User: I have an antibody Fv aimed at interleukin-1 from the lizard Salvator merianae, possibly one domain of it.
Target sequence: MESHKEIVDEKLEHLFKHFHEPAGREELLHEPWLYQIWDINQKFLFLKNDVLIAEPLNSNTGDLITLVPNRCIKQTNEKIFPIFMGSQDETQTLCCEDSGSGQPNLKFVKEHIMSLYKECQECKKFTFYAKSEGSKETCSFESAEFPGWFLSTSSESSKPVGLSHQGGADITLFYFEEKKQL
Starting Fv, heavy chain (HC) then light chain (LC): VH: QVQLQESGPGLVKPSETLSLTCTVSGGSLSGAKWSWIRQPPGKGLEWIGYIDSSGYTFYNPSLKSRVTISVDTAKNQFSLNLNSVTAADTAVYYCARAAYPYRKSSPRSRGIDVWGQGTPVTVSS VL: DIVMTQSPLSLPVTPGEPASMSCRSSQSLLGYNDINYLDWYLQKPGQSPQLLIYLNSKRASGVSDRFSGSGSGTNFTLKISRVEAEDVGVYYCMQTLLYPRTFGPGTKVDIK

Predicted complex (target, then binder):
Amino acid sequence: MESHKEIVDEKLEHLFKHFHEPAGREELLHEPWLYQIWDINQKFLFLKNDVLIAEPLNSNTGDLITLVPNRCIKQTNEKIFPIFMGSQDETQTLCCEDSGSGQPNLKFVKEHIMSLYKECQECKKFTFYAKSEGSKETCSFESAEFPGWFLSTSSESSKPVGLSHQGGADITLFYFEEKKQL
Amino acid sequence: QVQLQESGPGLVKPSETLSLTCTVSGGSLSGAKWSWIRQPPGKGLEWIGYIDSSGYTFYNPSLKSRVTISVDTAKNQFSLNLNSVTAADTAVYYCARAAYPYRKSSPRSRGIDVWGQGTPVTVSS
Amino acid sequence: DIVMTQSPLSLPVTPGEPASMSCRSSQSLLGYNDINYLDWYLQKPGQSPQLLIYLNSKRASGVSDRFSGSGSGTNFTLKISRVEAEDVGVYYCMQTLLYPRTFGPGTKVDIK
């Protein structure tokens, strides 16, 4: 019997295949793709004062996040997708850094996401491994710099997005959807 | 309302550097790709490149070896340098904005929605 | 680079009548999100270009509903439902799928 791909795998494969086309032409680039991202408790990601927070939708919609393939990490597992995650204006990229407390810190830094793509370096502190997890429609984002630490939201509303181990009180499973330009 | 104004010398000698500055008023540099476009006399439009507020640039490969675009966020300005000019670089030079709204219902690209008035540059001895 | 062509290069028009012009691209401008990445610009005599249509079919702010864009893939059309004297100028298409951005050669619209 042929195995069916998870819905998440299909979305990520679509990104990797078509963002890189026309890959190999150094001087030709697509715009980065834009995604709405929300956790399994329906909290959407918002960028407020350079801090990413998770809260339920209100009269405003969630913010859009750029997802860009890290083309320089060899993908040894076809179901694990190395990516960068950045601000909609491309000027900031999510970074995982040592906090000095034994827990890594998550923050946006002023590093242009397309510079990371073009430089073609592993850049593990900017890299997340995206993979299908939890259900066919949910994804986890594991820090490449800090294995075992995942992008996470608090169970409480209006708290900063952070990094956590799986299986605790924090939520590490997300939906994402590409927002087509209208 | 955002407005753009080019400034710089209208005459440049061959082999020298063409330098132009665009002053942005009525808005900040964030959230847009600040672009240079040129138009040789009686001809069409050629896209030169852009810079964003972070200093990230993309240049037309046909000009990449000679082009530098820079930004000065304190002065709300961005600039074009084109090295080693020839008569073929004679054109009207436009600065322009490609805006990227951040709202979910407002997609990234809204075209090149604000243009400067253009500044003619002649390359001649 | 994506090569853009336009026809006709010169389009004489009569005020009050419809007008139509074409733009072609060397590769499909239909993105993976089913959007066509094509803009239209008008450069009136002695003026800077101004945006008319973005993403093939969307009118820029303040642009008359006499202007409409249509087409898909490699073939695009700009239509003016009723030409006015102030529509005189050169109309450029520009692809926005890839960097570098590339313009067509223009269609010059003049009153007969």
How does it sit on the target?

Expert: Both chains take part. HC Lys33 forms salt bridges with the target's Glu31 and Glu90, HC Tyr56 lies against His112, Met114, Ser115 and Lys118, and HC Phe58 covers Glu27 and Leu29. On the light side, Tyr99 hydrogen-bonds to Glu31 and pairs backbone to backbone with Leu29, while Tyr32 rests on His14, His18 and Trp33. Numbering runs sequentially along each chain. Everything here is computed, not measured: a structure-prediction model supplies the poses, and its confidence in the interface is the basis for judging each swap. Whether any version really binds is unknown.

User: First round: HC Lys33Asn in CDR-H1 with HC Tyr56Leu in CDR-H2. Is this variant a weaker or stronger partner for the target?

Expert: Weaker, the model predicts, so the baseline stays. Lys33 holds target residues Glu31 and Glu90 through its charge, and Tyr56 spreads over His112, Met114, Ser115 and Lys118. Neither replacement gets a reliable placement. Asn carries no charge to answer the two acids, which may be part of the loss, but the swaps aren't separated.

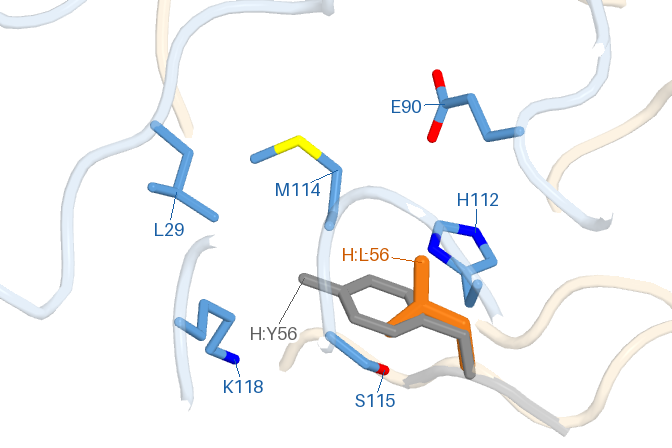
HC Tyr56Leu laid onto the earlier design's pose, near target residues His112, Met114 and Lys118, with the old side chain gray, the new one orange and the target blue. Here and below, any dashes link polar atoms that lie close in one sampled model; a bond that most other predictions lack is treated as absent in the text.

User: Next, two light-chain swaps: Asn33Glu in CDR-L1 and Tyr99Asp in CDR-L3. Does the variant represent an improvement in binding to the target?

Expert: No, a regression is predicted, and the baseline holds. LC Asn33 sits against the target's Lys180. LC Tyr99 contacts Glu31 and hydrogen-bonds to it, besides its backbone pairing with Leu29. The model can't settle either new side chain. Asp at 99 would set one negative charge near another, Glu31, a likely source of repulsion.

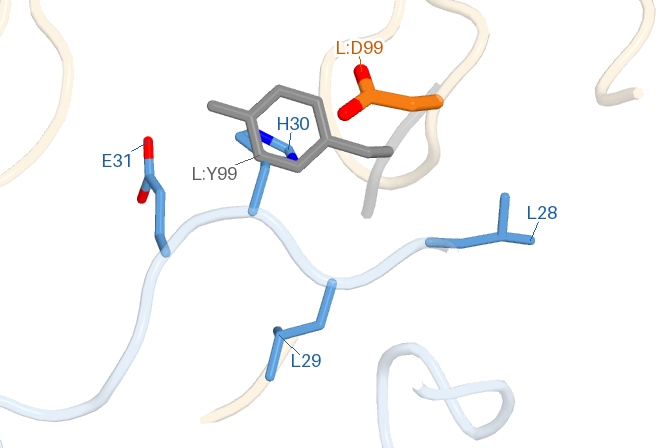
LC Tyr99Asp beside target residues Leu29, His30 and Glu31.

User: Now HC Ser54Asp in CDR-H2 plus LC Ile35Val in CDR-L1. With respect to the target, does this variant bind more tightly than the baseline?

Expert: No; predicted binding is weaker, and neither swap is kept. HC Ser54 rests on the target's Thr91, and LC Ile35 on Gln181. With the new residues, neither contact can be assigned with confidence. Thr91 directly follows Glu90 in the target, so an added acid may be unwelcome there, though the pair doesn't show which swap matters.

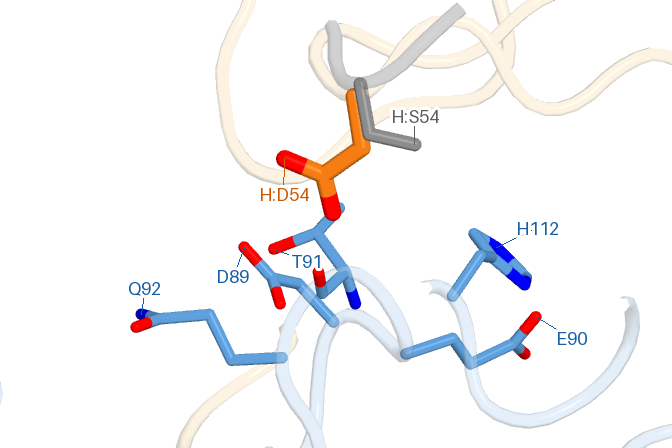
HC Ser54Asp laid onto the earlier design's pose, near target residues Glu90 and Thr91.

User: Two neighbors in CDR-H3: HC Arg108Asn and HC Ser109Arg. When comparing with the baseline, could you kindly tell me if this version has improved binding to the target?

Expert: Yes, binding is predicted to improve, and both swaps carry forward. Arg108 had a salt bridge to the target's Glu90, a hydrogen bond to the backbone of Pro32 and contact with Leu34; Asn108 only grazes Gln181 and Leu182. Ser109 did little, but Arg109 forms a salt bridge with Glu31, and its backbone hydrogen-bonds to Gln181. HC Pro107 also gains Lys179, while HC Tyr102 loses Gln88. The positive charge has in effect moved one position along, which may suit this acidic patch better.

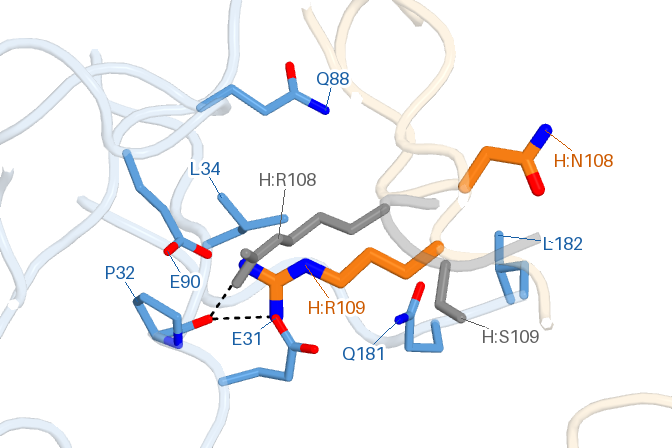
HC Arg108Asn and Ser109Arg near target residues Glu31, Leu34, Glu90 and Gln181.

User: On that new baseline, HC Lys33Arg and HC Lys104Gln, the latter in CDR-H3. Do they improve binding to the target?

Expert: No, they make predicted binding much worse, and the baseline is unchanged. Lys33 bridges the target's Glu31 and Glu90, while Lys104 lightly touches Thr61, Gly62 and Asp63. Neither substitute finds a dependable position. Arg keeps the positive charge, so charge alone can't explain a loss at 33; its different size and shape may matter. Gln104 gives up a charge near Asp63, and the two effects can't be told apart.

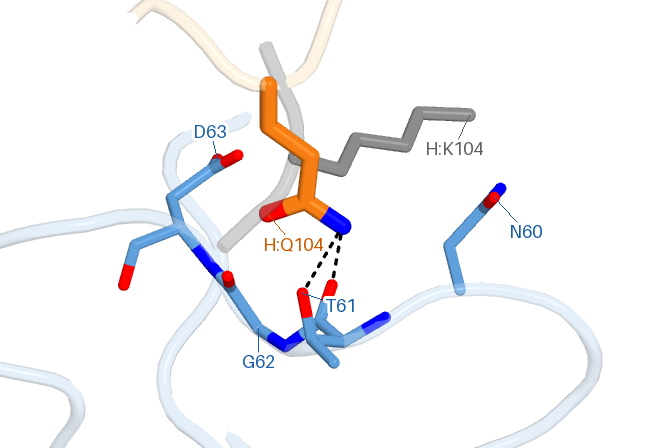
HC Lys104Gln near target residues Thr61, Gly62 and Asp63.

User: I'm tempted to drop a four-swap variant from the panel: HC Gly31Leu, Ser54Tyr and Tyr102Leu, with LC Tyr99Arg. Would that mean missing a better binder?

Expert: No, drop it; binding is predicted to decline sharply. HC Gly31 grazes the target's Asp89, HC Ser54 sits on Thr91, and HC Tyr102 has no steady contact. LC Tyr99 has the most to lose, with its links to Leu29 and Glu31. All four new side chains are poorly resolved. Arg at 99 could attract Glu31, so charge doesn't account for the result; added bulk at HC 31 and 54 may be hard to fit. The baseline stands.

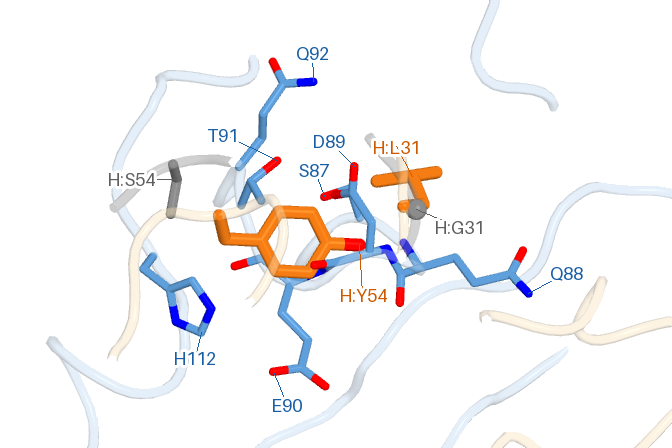
HC Ser54Tyr and Gly31Leu laid onto the earlier design's pose, near target residues Asp89, Glu90 and Thr91.

User: Next round: HC Lys33Asn again, now with HC Phe58Arg in CDR-H2. Is this variant a weaker or stronger partner for the target?

Expert: Much weaker, by the model's estimate, so nothing changes in the baseline. Lys33 supplies the salt bridges to Glu31 and Glu90, and Phe58 covers the target's Glu27 and Leu29. The variant gives no trustworthy contacts at either site. Arg58 might appeal to Glu27 but suits greasy Leu29 less well, and Asn33 again lacks the charge. The blame can't be divided.

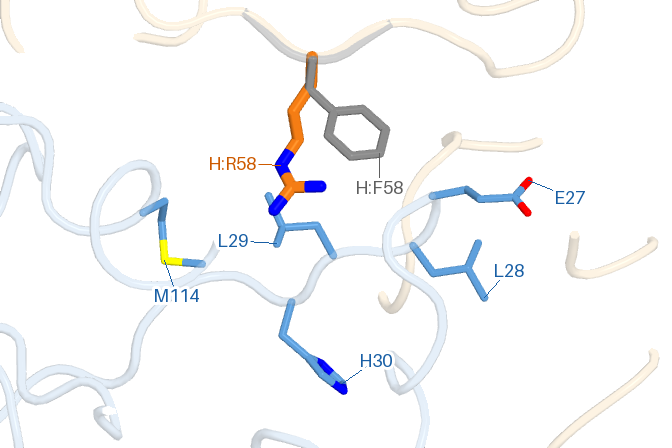
HC Phe58Arg laid onto the earlier design's pose, near target residues Glu27, Leu28 and Leu29.

User: HC Lys33Asp with HC Asn108Tyr. Does the variant represent an improvement in binding to the target?

Expert: No, a large regression is predicted, and the baseline remains. Asp33 would turn a positive charge negative right where the target presents Glu31 and Glu90, so repulsion is the likeliest reason. Asn108 only brushes Gln181 and Leu182, and how the much larger Tyr would sit there is unclear. Its own effect stays unknown.

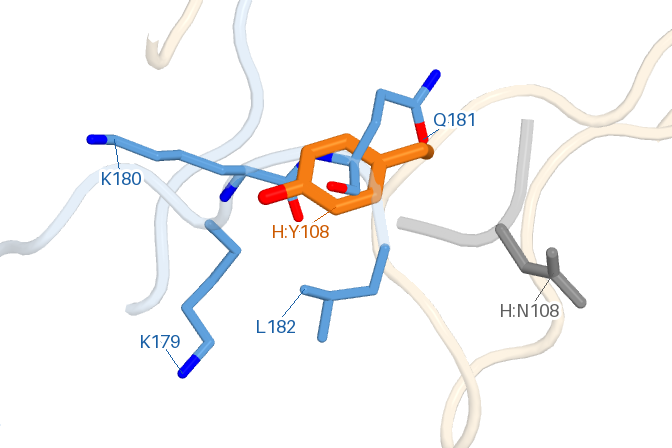
HC Asn108Tyr laid onto the earlier design's pose, near target residues Lys180, Gln181 and Leu182.

User: Four swaps: HC Ser54Asp and Phe58Tyr, LC Tyr32Lys in CDR-L1 and Leu98His in CDR-L3. With respect to the target, does this variant bind more tightly than the baseline?

Expert: No; predicted binding is far weaker, and none of the four is kept. HC Ser54 meets the target's Thr91 and HC Phe58 meets Glu27 and Leu29. LC Tyr32 lies on His18 and Trp33, and LC Leu98 on Pro22 and His30. Each of those contacts becomes uncertain. Lys32 loses an aromatic ring beside Trp33, a plausible cost, but four changes at once hide the main cause.

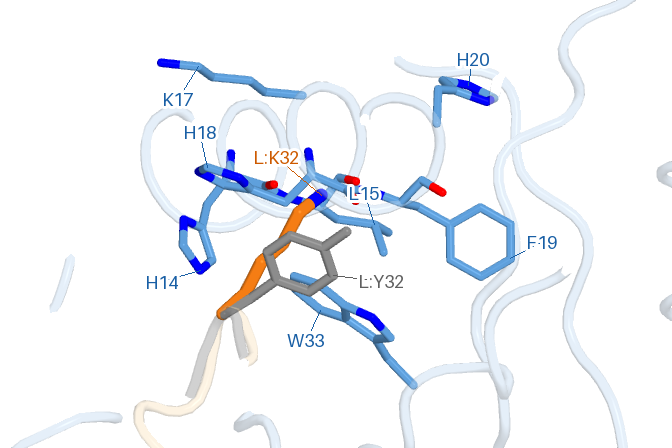
LC Tyr32Lys laid onto the earlier design's pose, near target residues His14, His18 and Trp33.

User: Back in CDR-H3, HC Tyr100Trp and HC Pro107Thr. When comparing with the baseline, could you kindly tell me if this version has improved binding to the target?

Expert: No, binding is predicted to decline, and the baseline is kept. Tyr100 hydrogen-bonds to the target's Glu31, while Pro107 touches Leu34, Leu64, Lys179, Lys180 and Gln181. The model places neither new residue firmly. Trp is bulkier than Tyr and Thr more polar than Pro, so either could disturb the fit; the round doesn't say which.

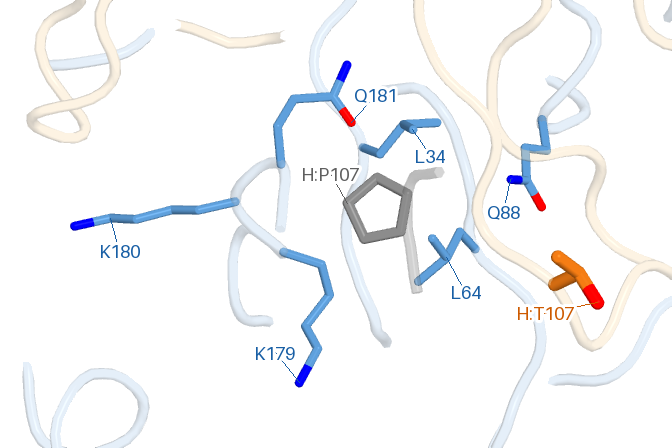
HC Pro107Thr laid onto the earlier design's pose, near target residues Leu34, Leu64, Lys179 and Gln181.

User: LC Gly31Glu in CDR-L1 and LC Lys58Asn in CDR-L2. Do they improve binding to the target?

Expert: Yes, by a large predicted margin, and both become part of the baseline. LC Gly31 had no steady contact; Glu31 of the light chain now hydrogen-bonds to the target's His18 and rests against Trp33. LC Lys58 gives up Leu182, and Asn58 just skims Gln181. The whole pose shifts: LC Tyr32 gains His14 and Lys17, LC Asn33 gains Trp33, and HC Pro107 lets go of Lys179 and Lys180. An acid probably suits the basic residues here, though the swaps were made together.

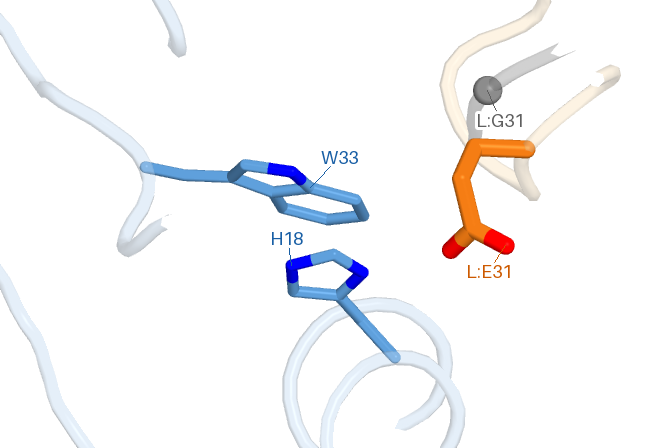
LC Gly31Glu beside target residues His18 and Trp33.

User: I'm tempted to drop HC Phe58Val with HC Gly111Ala, the second in CDR-H3. Would that mean missing a better binder?

Expert: No, it is predicted to bind about the same, so the baseline is retained. Phe58 covers the target's Leu28 and Leu29; Val58, smaller but still greasy, keeps only Leu29. Position 111 has no steady contact before or after. The pose also moves: HC Arg110 gains Glu31 and LC Leu97 gains His30, while the backbone hydrogen bond from HC Pro101 to Gln88 disappears. Gains and losses may roughly cancel.

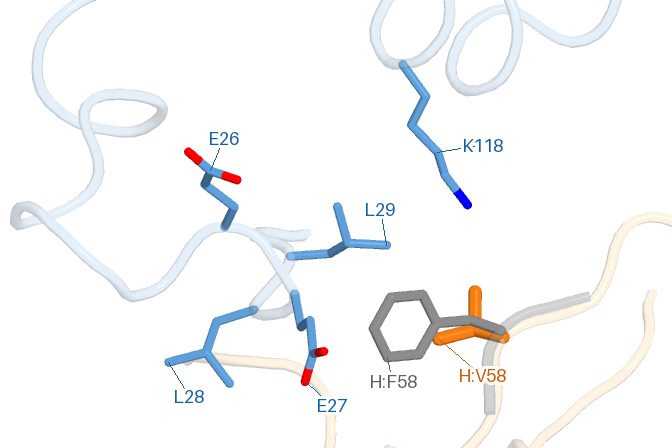
HC Phe58Val near target residues Leu28 and Leu29.

User: HC Phe58Val again, this time with HC Tyr100Phe. Is this variant a weaker or stronger partner for the target?

Expert: Apparently neither, on the model's reading, and the baseline stays put. Val58 once more keeps the target's Leu29 and loses Leu28. Phe100 lacks the hydroxyl of Tyr, so the hydrogen bond to Glu31 goes, but its ring settles on Asp89. That new contact may offset the loss.

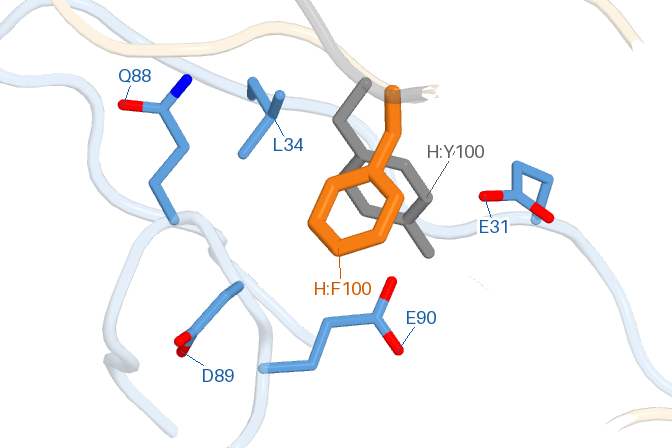
HC Tyr100Phe near target residues Glu31 and Asp89.

User: Four heavy-chain swaps: Tyr56Phe, Tyr102Thr, Pro107Gly and Gly111Ala. Does the variant represent an improvement in binding to the target?

Expert: Yes, an improvement is predicted, and all four are adopted. Phe56 keeps the target's His112 and Met114, gives up Ser115 and adds Leu29 and Lys118. A less polar ring plausibly suits Leu29 and Met114. Thr102 loses a faint touch on Gln88, Gly107 grazes Gln181 and Leu182, and Ala111 still has no steady contact. HC Arg110 gains Glu31. The credit belongs to the set, since no swap is tested alone.

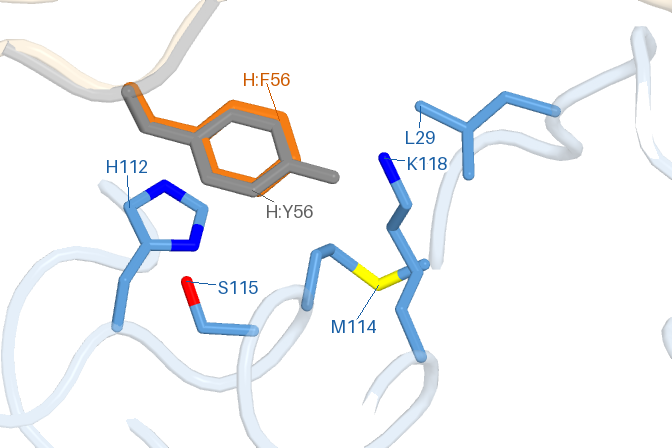
HC Tyr56Phe near target residues Leu29, His112, Met114 and Lys118.

User: Which design is the overall best, then?

Expert: The one from that round, predicted to be far better than the start.
Final Fv, HC then LC: VH: QVQLQESGPGLVKPSETLSLTCTVSGGSLSGAKWSWIRQPPGKGLEWIGYIDSSGFTFYNPSLKSRVTISVDTAKNQFSLNLNSVTAADTAVYYCARAAYPTRKSSGNRRAIDVWGQGTPVTVSS VL: DIVMTQSPLSLPVTPGEPASMSCRSSQSLLEYNDINYLDWYLQKPGQSPQLLIYLNSNRASGVSDRFSGSGSGTNFTLKISRVEAEDVGVYYCMQTLLYPRTFGPGTKVDIK

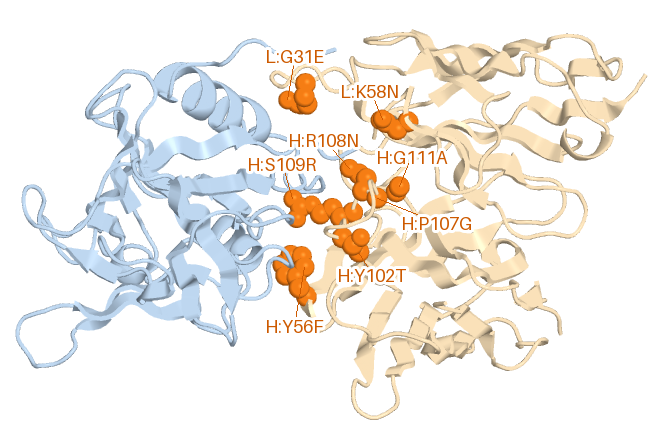
The whole final complex, with the target pale blue, the binder pale orange and the side chains that differ from the start as orange spheres.

User: So what does this target want from a binder?

Expert: The predictions favor positive charge facing the target's Glu31 and Glu90. HC Lys33 and HC Arg109 both supply it in the final model, and LC Arg101 also bridges Glu31. Leave Lys33 alone: Asn, Arg and Asp all appear only in losing variants, though always with other swaps.

HC 56 favors an aromatic ring over His112 and Met114, with Phe in a winning set and Leu in a losing one. HC 58 wants a greasy side chain for Leu29: Phe and Val come out about equal, while Arg and Tyr appear only in heavy losses. HC Ser54 is best kept small and uncharged, since Asp and Tyr both sit in losing sets.

On the light chain, Glu31 suits His18 and Trp33, Tyr32 should probably stay aromatic, and Tyr99 is worth protecting, as neither Asp nor Arg accompanies a gain. Above all, avoid placing acids near the target's Glu31 and Glu90. Because most swaps were made in company, these are leanings, not proven rules.